How can a small helical protein grip a surface that mixes acidic, basic and nonpolar side chains? Covering nonpolar groups is generally favorable, but any charge buried along the way needs a partner to replace the water it loses. That is the problem posed by this site on an MmcQ/YjbR family DNA-binding protein.

Target sequence: MDAAAVRALALGLPEVDEYEHGGLPAFRVRGTRFATMLDAESSTINLMLGEAGIREAAAAWPEHCSERWFAGRLSSARVAFATIEPALLRELVTDAWRNRAPAALRRTLD

Starting binder, a three-helix minibinder of 73 residues: GLSPGSLDDREADRRIERESRTEEGKREEAASQRKMFEREARRVEAAGEPSEETLRILAFLRRKFQKALAALQ

Structure prediction before any mutation:
Amino acid sequence: MDAAAVRALALGLPEVDEYEHGGLPAFRVRGTRFATMLDAESSTINLMLGEAGIREAAAAWPEHCSERWFAGRLSSARVAFATIEPALLRELVTDAWRNRAPAALRRTLD
Amino acid sequence: GLSPGSLDDREADRRIERESRTEEGKREEAASQRKMFEREARRVEAAGEPSEETLRILAFLRRKFQKALAALQ
């Protein structure tokens, strides 16, 4: 999946808007960030999956996913969106959105 | 250095952690993971000869669903 397709995937989720986080494109649901696009050359996206979700993705798909640590804490999963299967990427992006969305909003995604 | 978004990230994480520990939160997570797994299972059945990667994705989603179910016990 290329960067434009990943952007469209994220923006297709309910109540998502794009903004800049540290000079990079990022996506937030009702003001809470769930993803940061790293530059196009790296073809990676950081997904705010929560600690368990980060560990699970990195363990299951070490060729596409890695743990990202910030300030001594497990902060996100770094995902190579150019090489990962699009169906899996869609599920991971959706999980990141769910991790940050309010409960009432999560129920509308069904 | 820390960005303003990093502080908001911690607040969101704490909220989700609290919600995930409630019985309602556990049921909601299990229902969501069931739908994700079942959707992929139907796609795999429709394909006839799923690729090895497709089967790995299904196994991953199955494991996530099983974990969500176990949390309800």

All structures and effects here come from computational assessment of the interface, not from experiment. Each round mutates the working design, the best so far, and is compared with it. Mutated residues are always the binder's, and the residues they touch are the target's.

## Round 1: Ser6 and Phe60

Problem: What follows from threonine in place of Ser6 and leucine in place of Phe60? Ser6 has no steady contact, while Phe60 rests against the target's Glu56, Ala57, Ala60, Trp61 and Leu88.

Solution: The variant is a poorer predicted binder, with no reliable placement on the target. Leucine may fill the ring's space badly, though the mutations are not separated.

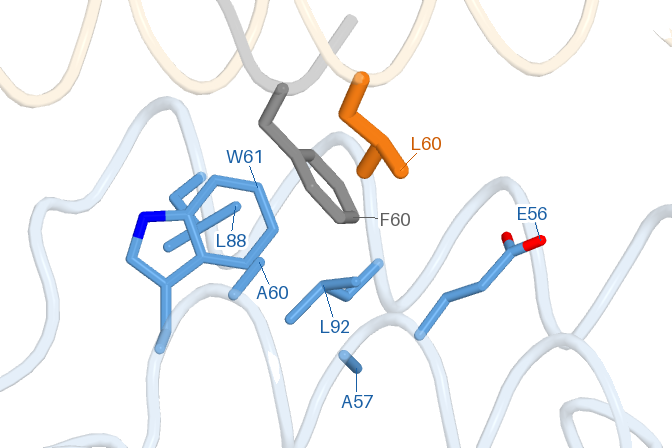
Leucine (orange) in place of Phe60 (gray), with target residues including Trp61 and Leu88 in blue. Only one of the repeated predictions is pictured each time, with dashes for its possible hydrogen bonds; the discussion ignores those that don't recur across predictions.

## Round 2: Arg43 and Arg56

Problem: How does the binder fare with phenylalanine in place of Arg43 and asparagine in place of Arg56? Arg43 grazes Ala87. Arg56 hydrogen-bonds to the target's Ala60 backbone, lies against Trp61 and pairs with Glu63.

Solution: Predicted binding is about the same. Phe43 finds no steady partner and Asn56 only brushes Trp61. Contacts rearrange elsewhere, which may offset the losses.

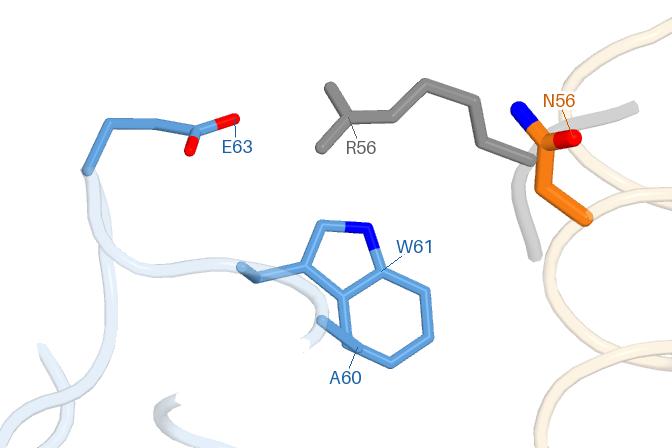
Asparagine in place of Arg56, near the target's Ala60, Trp61 and Glu63.

## Round 3: Glu19

Problem: Glu19, in helix 1, forms a salt bridge with the target's Arg106. What does arginine in place of Glu19 do?

Solution: It is predicted to stabilize the complex and is carried forward. Arg19 hydrogen-bonds to the Asn99 backbone and lies along Arg106, contacts that apparently outweigh the repulsion between like charges.

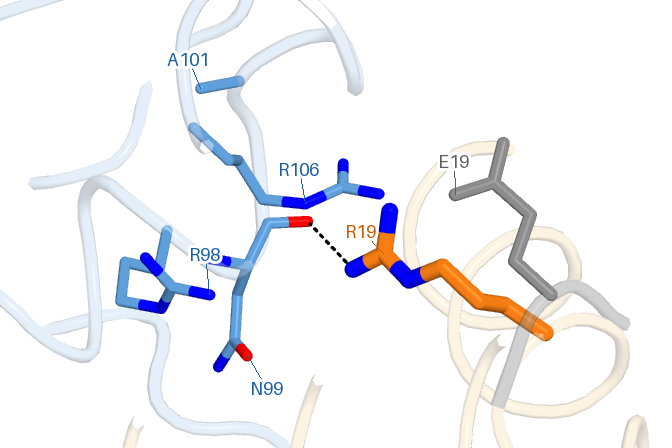
Arginine in place of Glu19, near the target's Asn99 and Arg106.

## Round 4: Ser6 and Glu29

Problem: Neither position has a steady contact in the working design. What comes of glutamate in place of Ser6 and arginine in place of Glu29?

Solution: This is a better predicted binder, and both mutations stay. Glu6 remains free, while Arg29 forms a salt bridge with the target's Asp95. That pairing is a plausible cause, though untested alone.

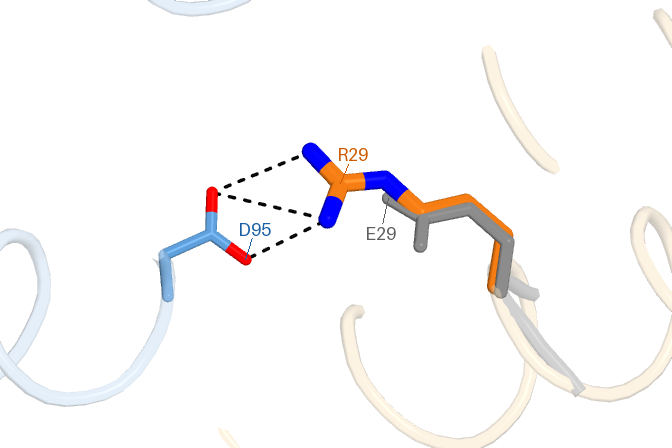
Arginine in place of Glu29, near the target's Asp95.

## Round 5: Ala12 and Ile57

Problem: What about leucine in place of Ala12, which touches Arg100, and methionine in place of Ile57, which sits against Trp61, Glu85 and Leu88?

Solution: The pair is predicted to destabilize the complex. Leu12 adds contact with Thr32, Met57 trades Glu85 for Ala87, and the binder's Leu61 leaves Glu91. Flexible methionine may fit less snugly than branched isoleucine, but either mutation could be responsible.

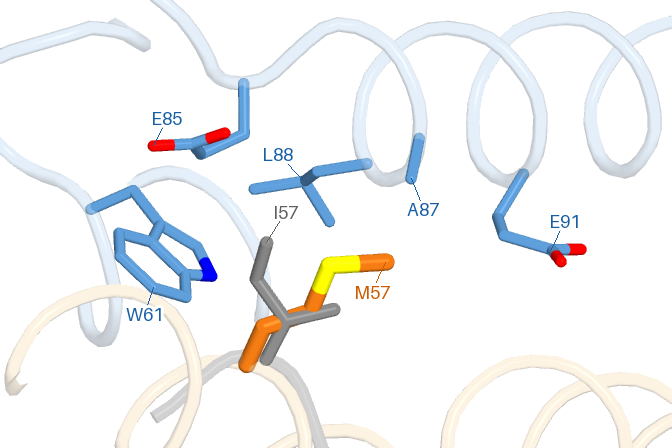
Methionine in place of Ile57, near the target's Trp61, Glu85, Ala87 and Leu88.

## Round 6: Arg10 and Arg56

Problem: Arg10 lies against the like-charged Arg73, and Arg56 engages Ala60, Trp61 and Glu63. What happens with threonine in place of Arg10 and phenylalanine in place of Arg56?

Solution: A far poorer predicted binder results, with no dependable pose. Phenylalanine cannot supply arginine's polar bonds, although the tolerated asparagine of round 2 suggests that this is not the whole explanation.

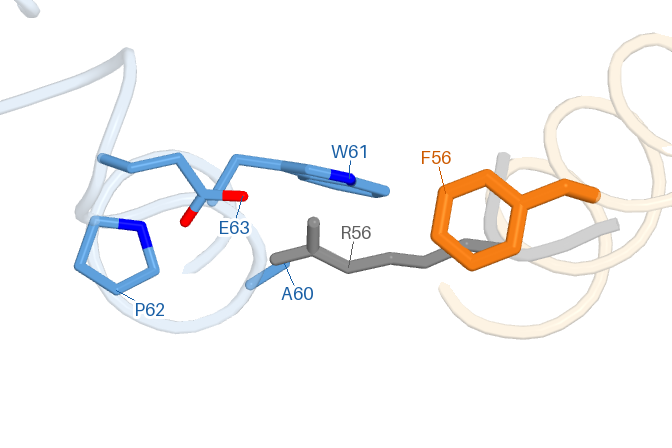
Phenylalanine in place of Arg56, near the target's Trp61 and Glu63.

## Round 7: Arg10 and Phe37

Problem: What is the effect of alanine in place of Arg10, the neighbor of the target's Arg73, with tyrosine in place of Phe37, which has no steady contact?

Solution: Predicted stability hardly changes. Ala10 just grazes Arg73, and Tyr37 finds no partner. Lost packing and relieved repulsion may cancel at position 10.

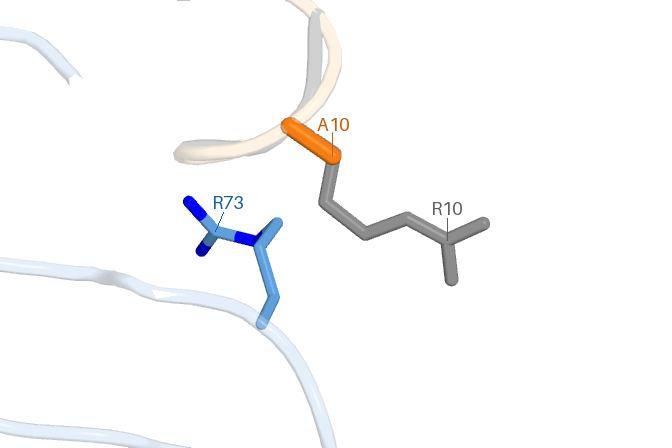
Alanine in place of Arg10, near the target's Arg73.

## Round 8: Glu53 and Phe60

Problem: In helix 3, Glu53 touches Glu85 and sits near Glu63, while Phe60 covers the patch around Trp61 and Leu88. How do tyrosine in place of Glu53 and glutamine in place of Phe60 fare?

Solution: They are predicted to destabilize the complex greatly, and no credible pose emerges. A polar amide probably suits this largely nonpolar patch badly, though Tyr53 may contribute.

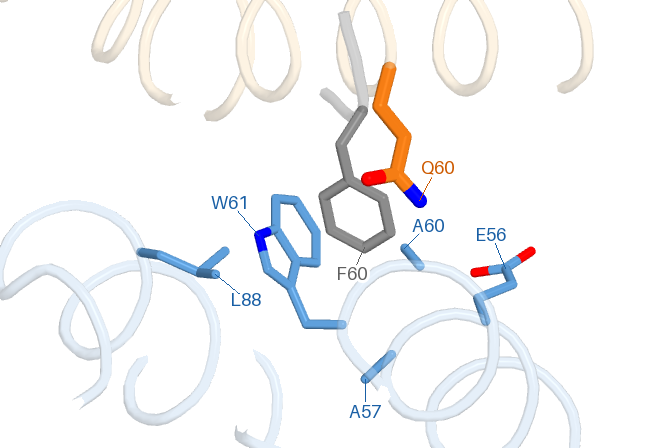
Glutamine in place of Phe60, laid onto the working design's pose near the target's Trp61 and Leu88.

## Round 9: Ile57

Problem: Ile57 contacts Trp61, Glu85 and Leu88. What changes with its isomer, leucine, in place of Ile57?

Solution: The result is a poorer predicted binder. Leu57 keeps Leu88 but exchanges Trp61 and Glu85 for Ala87 and Glu91. The binder's Phe60 also loses Leu88, and its Met36 loses Glu91. With size unchanged, the branching pattern seems to matter.

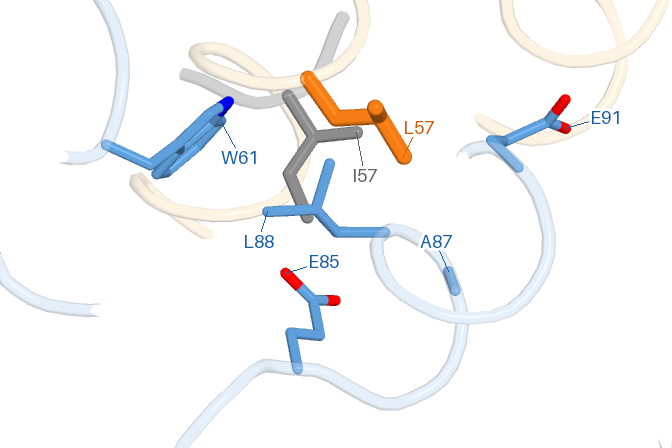
Leucine in place of Ile57, near the target's Trp61, Ala87, Leu88 and Glu91.

## Round 10: Phe37

Problem: Phe37, in helix 2, has no lasting target contact. What does tyrosine in place of Phe37 do alone?

Solution: It is predicted to leave the complex about as stable. Tyr37 also stays clear of the target, so its hydroxyl presumably has nothing to bond to there.

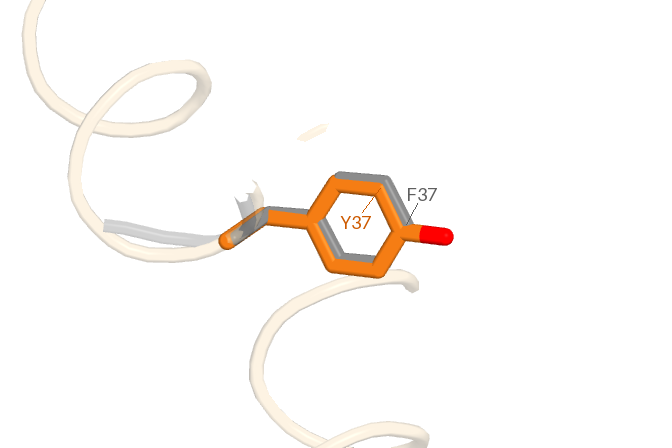
Tyrosine in place of Phe37, with no target residue close enough to draw.

## Round 11: Glu40

Problem: Glu40 only skims the target's Ala87. What is the result of tryptophan in place of Glu40?

Solution: This variant is a much poorer predicted binder. Trp40 rests on Glu85 and Ala87, but the binder's Leu61 loses Glu91. The bulky ring may disturb neighboring packing, though the contacts hardly explain so large an effect.

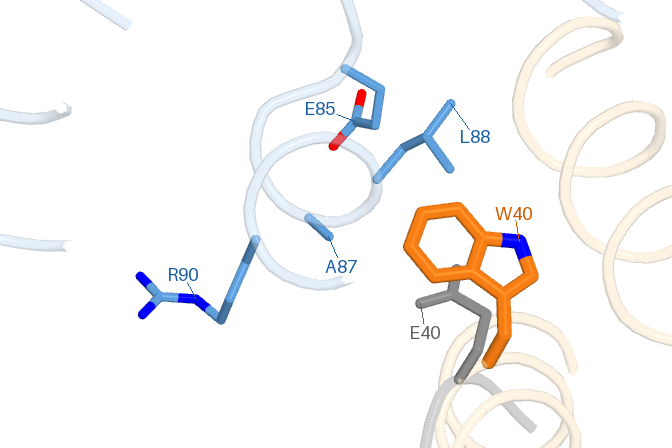
Tryptophan in place of Glu40, near the target's Glu85 and Ala87.

## Round 12: Arg19 and Phe60

Problem: Arg19 lies along Arg106, and Phe60 occupies the Trp61 and Leu88 patch. What follows from leucine in place of Arg19 and valine in place of Phe60?

Solution: The variant is a comparable predicted binder, but in a different pose. Leu19 has no steady contact, and Val60 touches the target's Leu11. The tie therefore says little about valine's fit in the original patch.

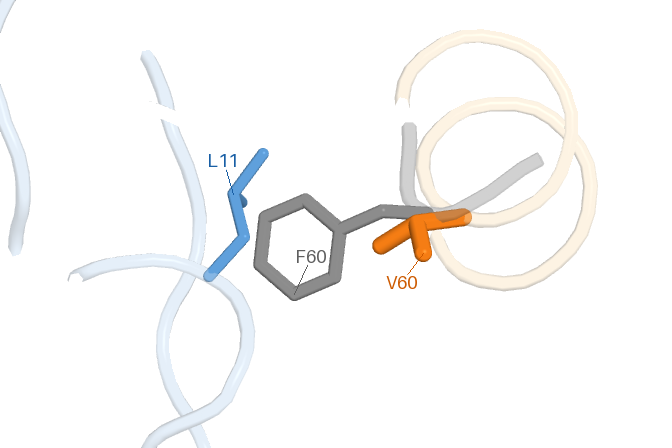
Valine in place of Phe60 near the target's Leu11, with the earlier binder laid onto the new pose.

## Round 13: Glu6

Problem: Glu6 makes no steady contact. How does phenylalanine in place of Glu6 affect the complex?

Solution: Predicted binding stays about level. Phe6 settles against the target's Phe70 and Ala71, but this contact, perhaps too peripheral, brings no clear gain.

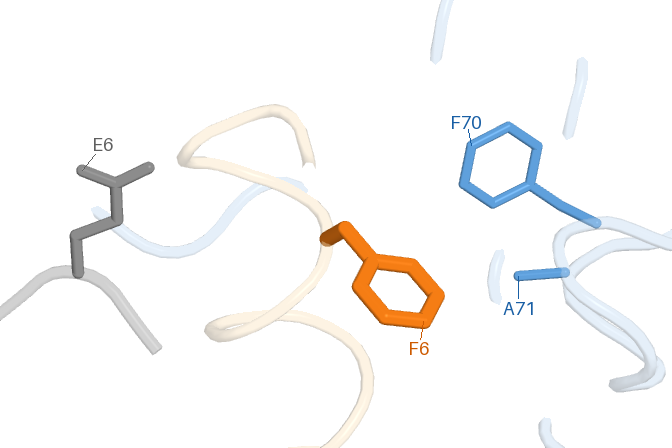
Phenylalanine in place of Glu6 near the target's Phe70 and Ala71, with the earlier binder laid onto the new pose.

## Round 14: Met36

Problem: Met36 lies across the target's Glu91 and Asp95. What happens with tyrosine in place of Met36?

Solution: The mutation is predicted to destabilize the complex severely, leaving no trustworthy pose. A rigid ring may fail to fit where a flexible chain can.

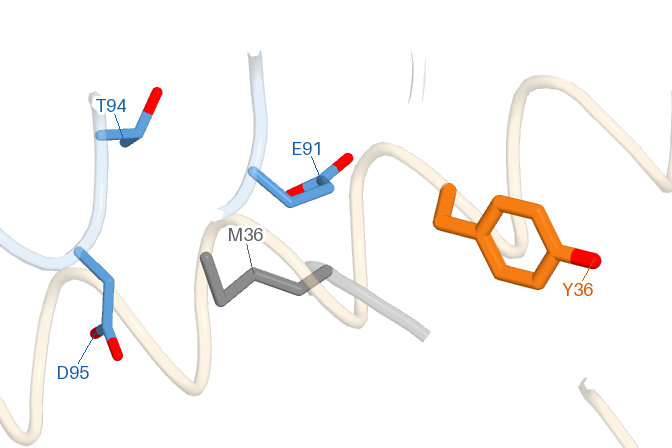
Tyrosine in place of Met36, laid onto the working design's pose near the target's Glu91 and Asp95.

## Round 15: Arg56

Problem: Arg56 contacts the target's Ala60 backbone, Trp61 and Glu63. What does lysine in place of Arg56, with the same charge, do?

Solution: It makes a far poorer predicted binder. Lys56 keeps Ala60 and Trp61 but loses the Glu63 salt bridge, and the binder's Arg19 stops packing on Arg106. Arginine's longer reach may help, yet the round 2 variant lacks that bridge at little cost, so the explanation is incomplete.

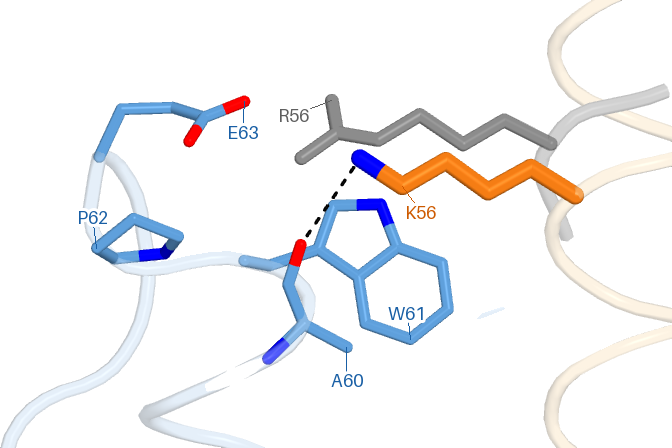
Lysine in place of Arg56, near the target's Ala60, Trp61 and Glu63.

## Round 16: Glu53 and Phe60

Problem: What comes of phenylalanine in place of Glu53, which touches Glu85, and methionine in place of Phe60, which covers Trp61 and Leu88?

Solution: Together they are predicted to destabilize the complex strongly, with no convincing placement. As in round 8, a ring arrives at position 53 while one leaves position 60, and either change could be the cause.

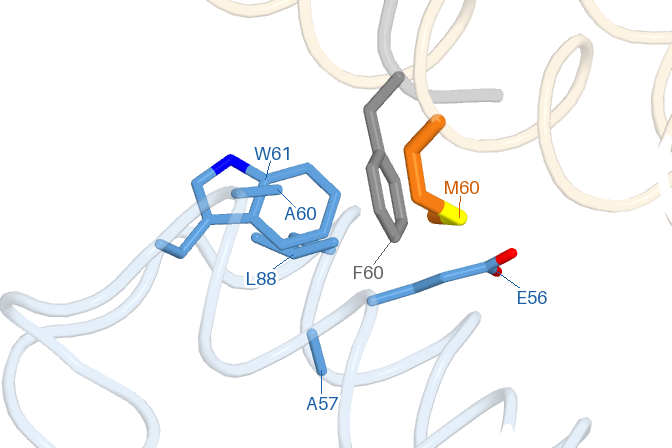
Methionine in place of Phe60, near the target's Trp61 and Leu88.

## Round 17: Asp13

Problem: Asp13 forms a salt bridge with the target's Arg100. How does the design respond to alanine in place of Asp13?

Solution: It becomes a poorer predicted binder. Ala13 scarcely reaches Arg100, the pose shifts, and the binder's Asp9 and Ala12 lose that arginine too. Despite new contacts elsewhere, the loss suggests that Asp13 anchors helix 1.

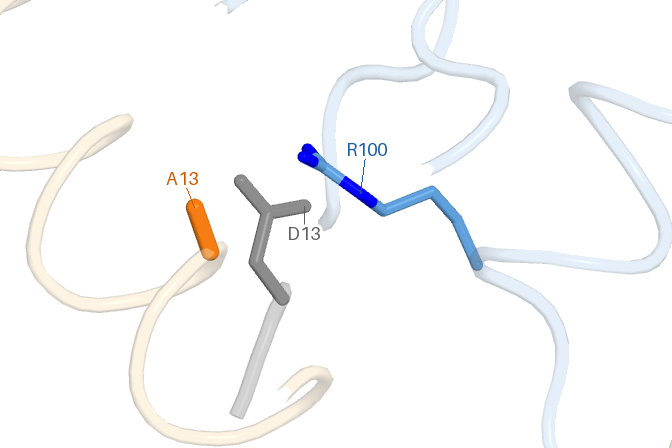
Alanine in place of Asp13, near the target's Arg100.

## Round 18: Ala12 and Glu28

Problem: Ala12 touches Arg100, and Glu28 pairs with Arg106. What about phenylalanine in place of Ala12 and arginine in place of Glu28?

Solution: The outcome is a much poorer predicted binder without a reliable pose. Arg28 would bring positive charge to an arginine-rich surface, and Phe12 may crowd Arg100. Their effects cannot be separated.

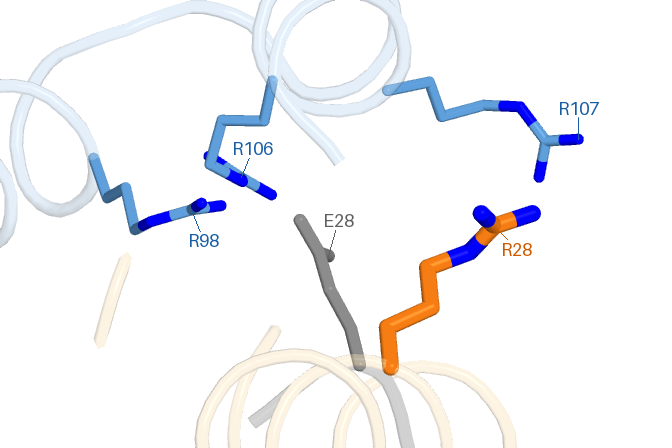
Arginine in place of Glu28, near the target's Arg98, Arg106 and Arg107.

## Round 19: Met36 and Phe60

Problem: Met36 rests on Glu91 and Asp95, and Phe60 on the target's Glu56, Ala57, Ala60, Trp61 and Leu88. What results from arginine in place of Met36 and tryptophan in place of Phe60?

Solution: The pair is predicted to stabilize the complex greatly, and both are kept. Arg36 forms salt bridges with Glu91 and Asp95 and hydrogen-bonds to the Glu91 backbone, while the binder's Arg29 gives up Asp95. Trp60 retains Trp61 and Leu88, reaches Glu91 and Leu92, and hydrogen-bonds to Glu56. Matched charges and a broader ring plausibly both help, but neither is tested alone.

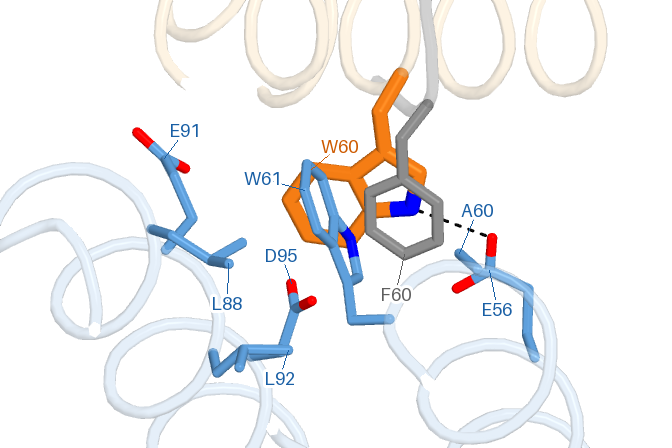
Tryptophan in place of Phe60, near the target's Glu56, Trp61, Leu88, Glu91 and Leu92.

## What the target wants

The best design comes from round 19. It carries Glu6, Arg19, Arg29, Arg36 and Trp60 and is a far better predicted binder than the start, with a confidently modelled interface.

Final sequence: GLSPGELDDREADRRIERRSRTEEGKRERAASQRKRFEREARRVEAAGEPSEETLRILAWLRRKFQKALAALQ

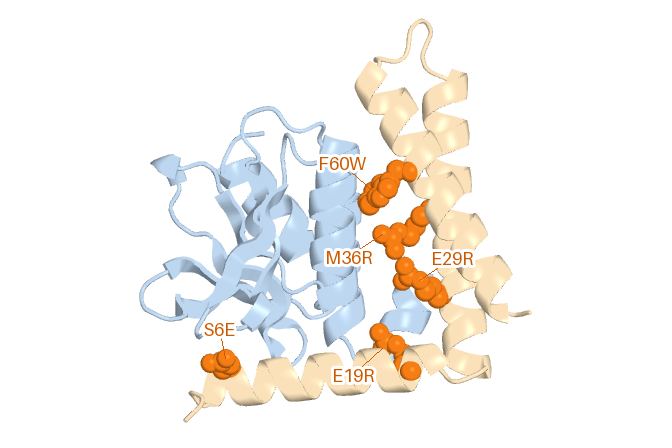
The final complex, with the target pale blue, the binder pale orange and side chains that differ from the start as orange spheres.

On helix 3, the predictions favor a large aromatic residue at binder position 60 and isoleucine at 57, covering the target's Trp61 and Leu88. Arginine at 56 suits the adjoining backbone and Glu63.

Elsewhere they favor matched charges. The target's Glu91 and Asp95 take the binder's Arg36, Arg39 and Lys64. Its Arg100 takes Asp9 and Asp13, and its Arg98 and Arg106 take Glu28. Arginine at binder position 19 is the exception, apparently offsetting a like charge through packing and a backbone hydrogen bond. Positions 6, 10 and 37 allow some variation.

The predictions disfavor tyrosine at 36, tryptophan at 40, lysine at 56, leucine at 57 and alanine at 13. With less certainty, because the mutations come in pairs, they also argue against bulk at 12, positive charge at 28, rings at 53 and nonaromatic residues at 60 in this pose.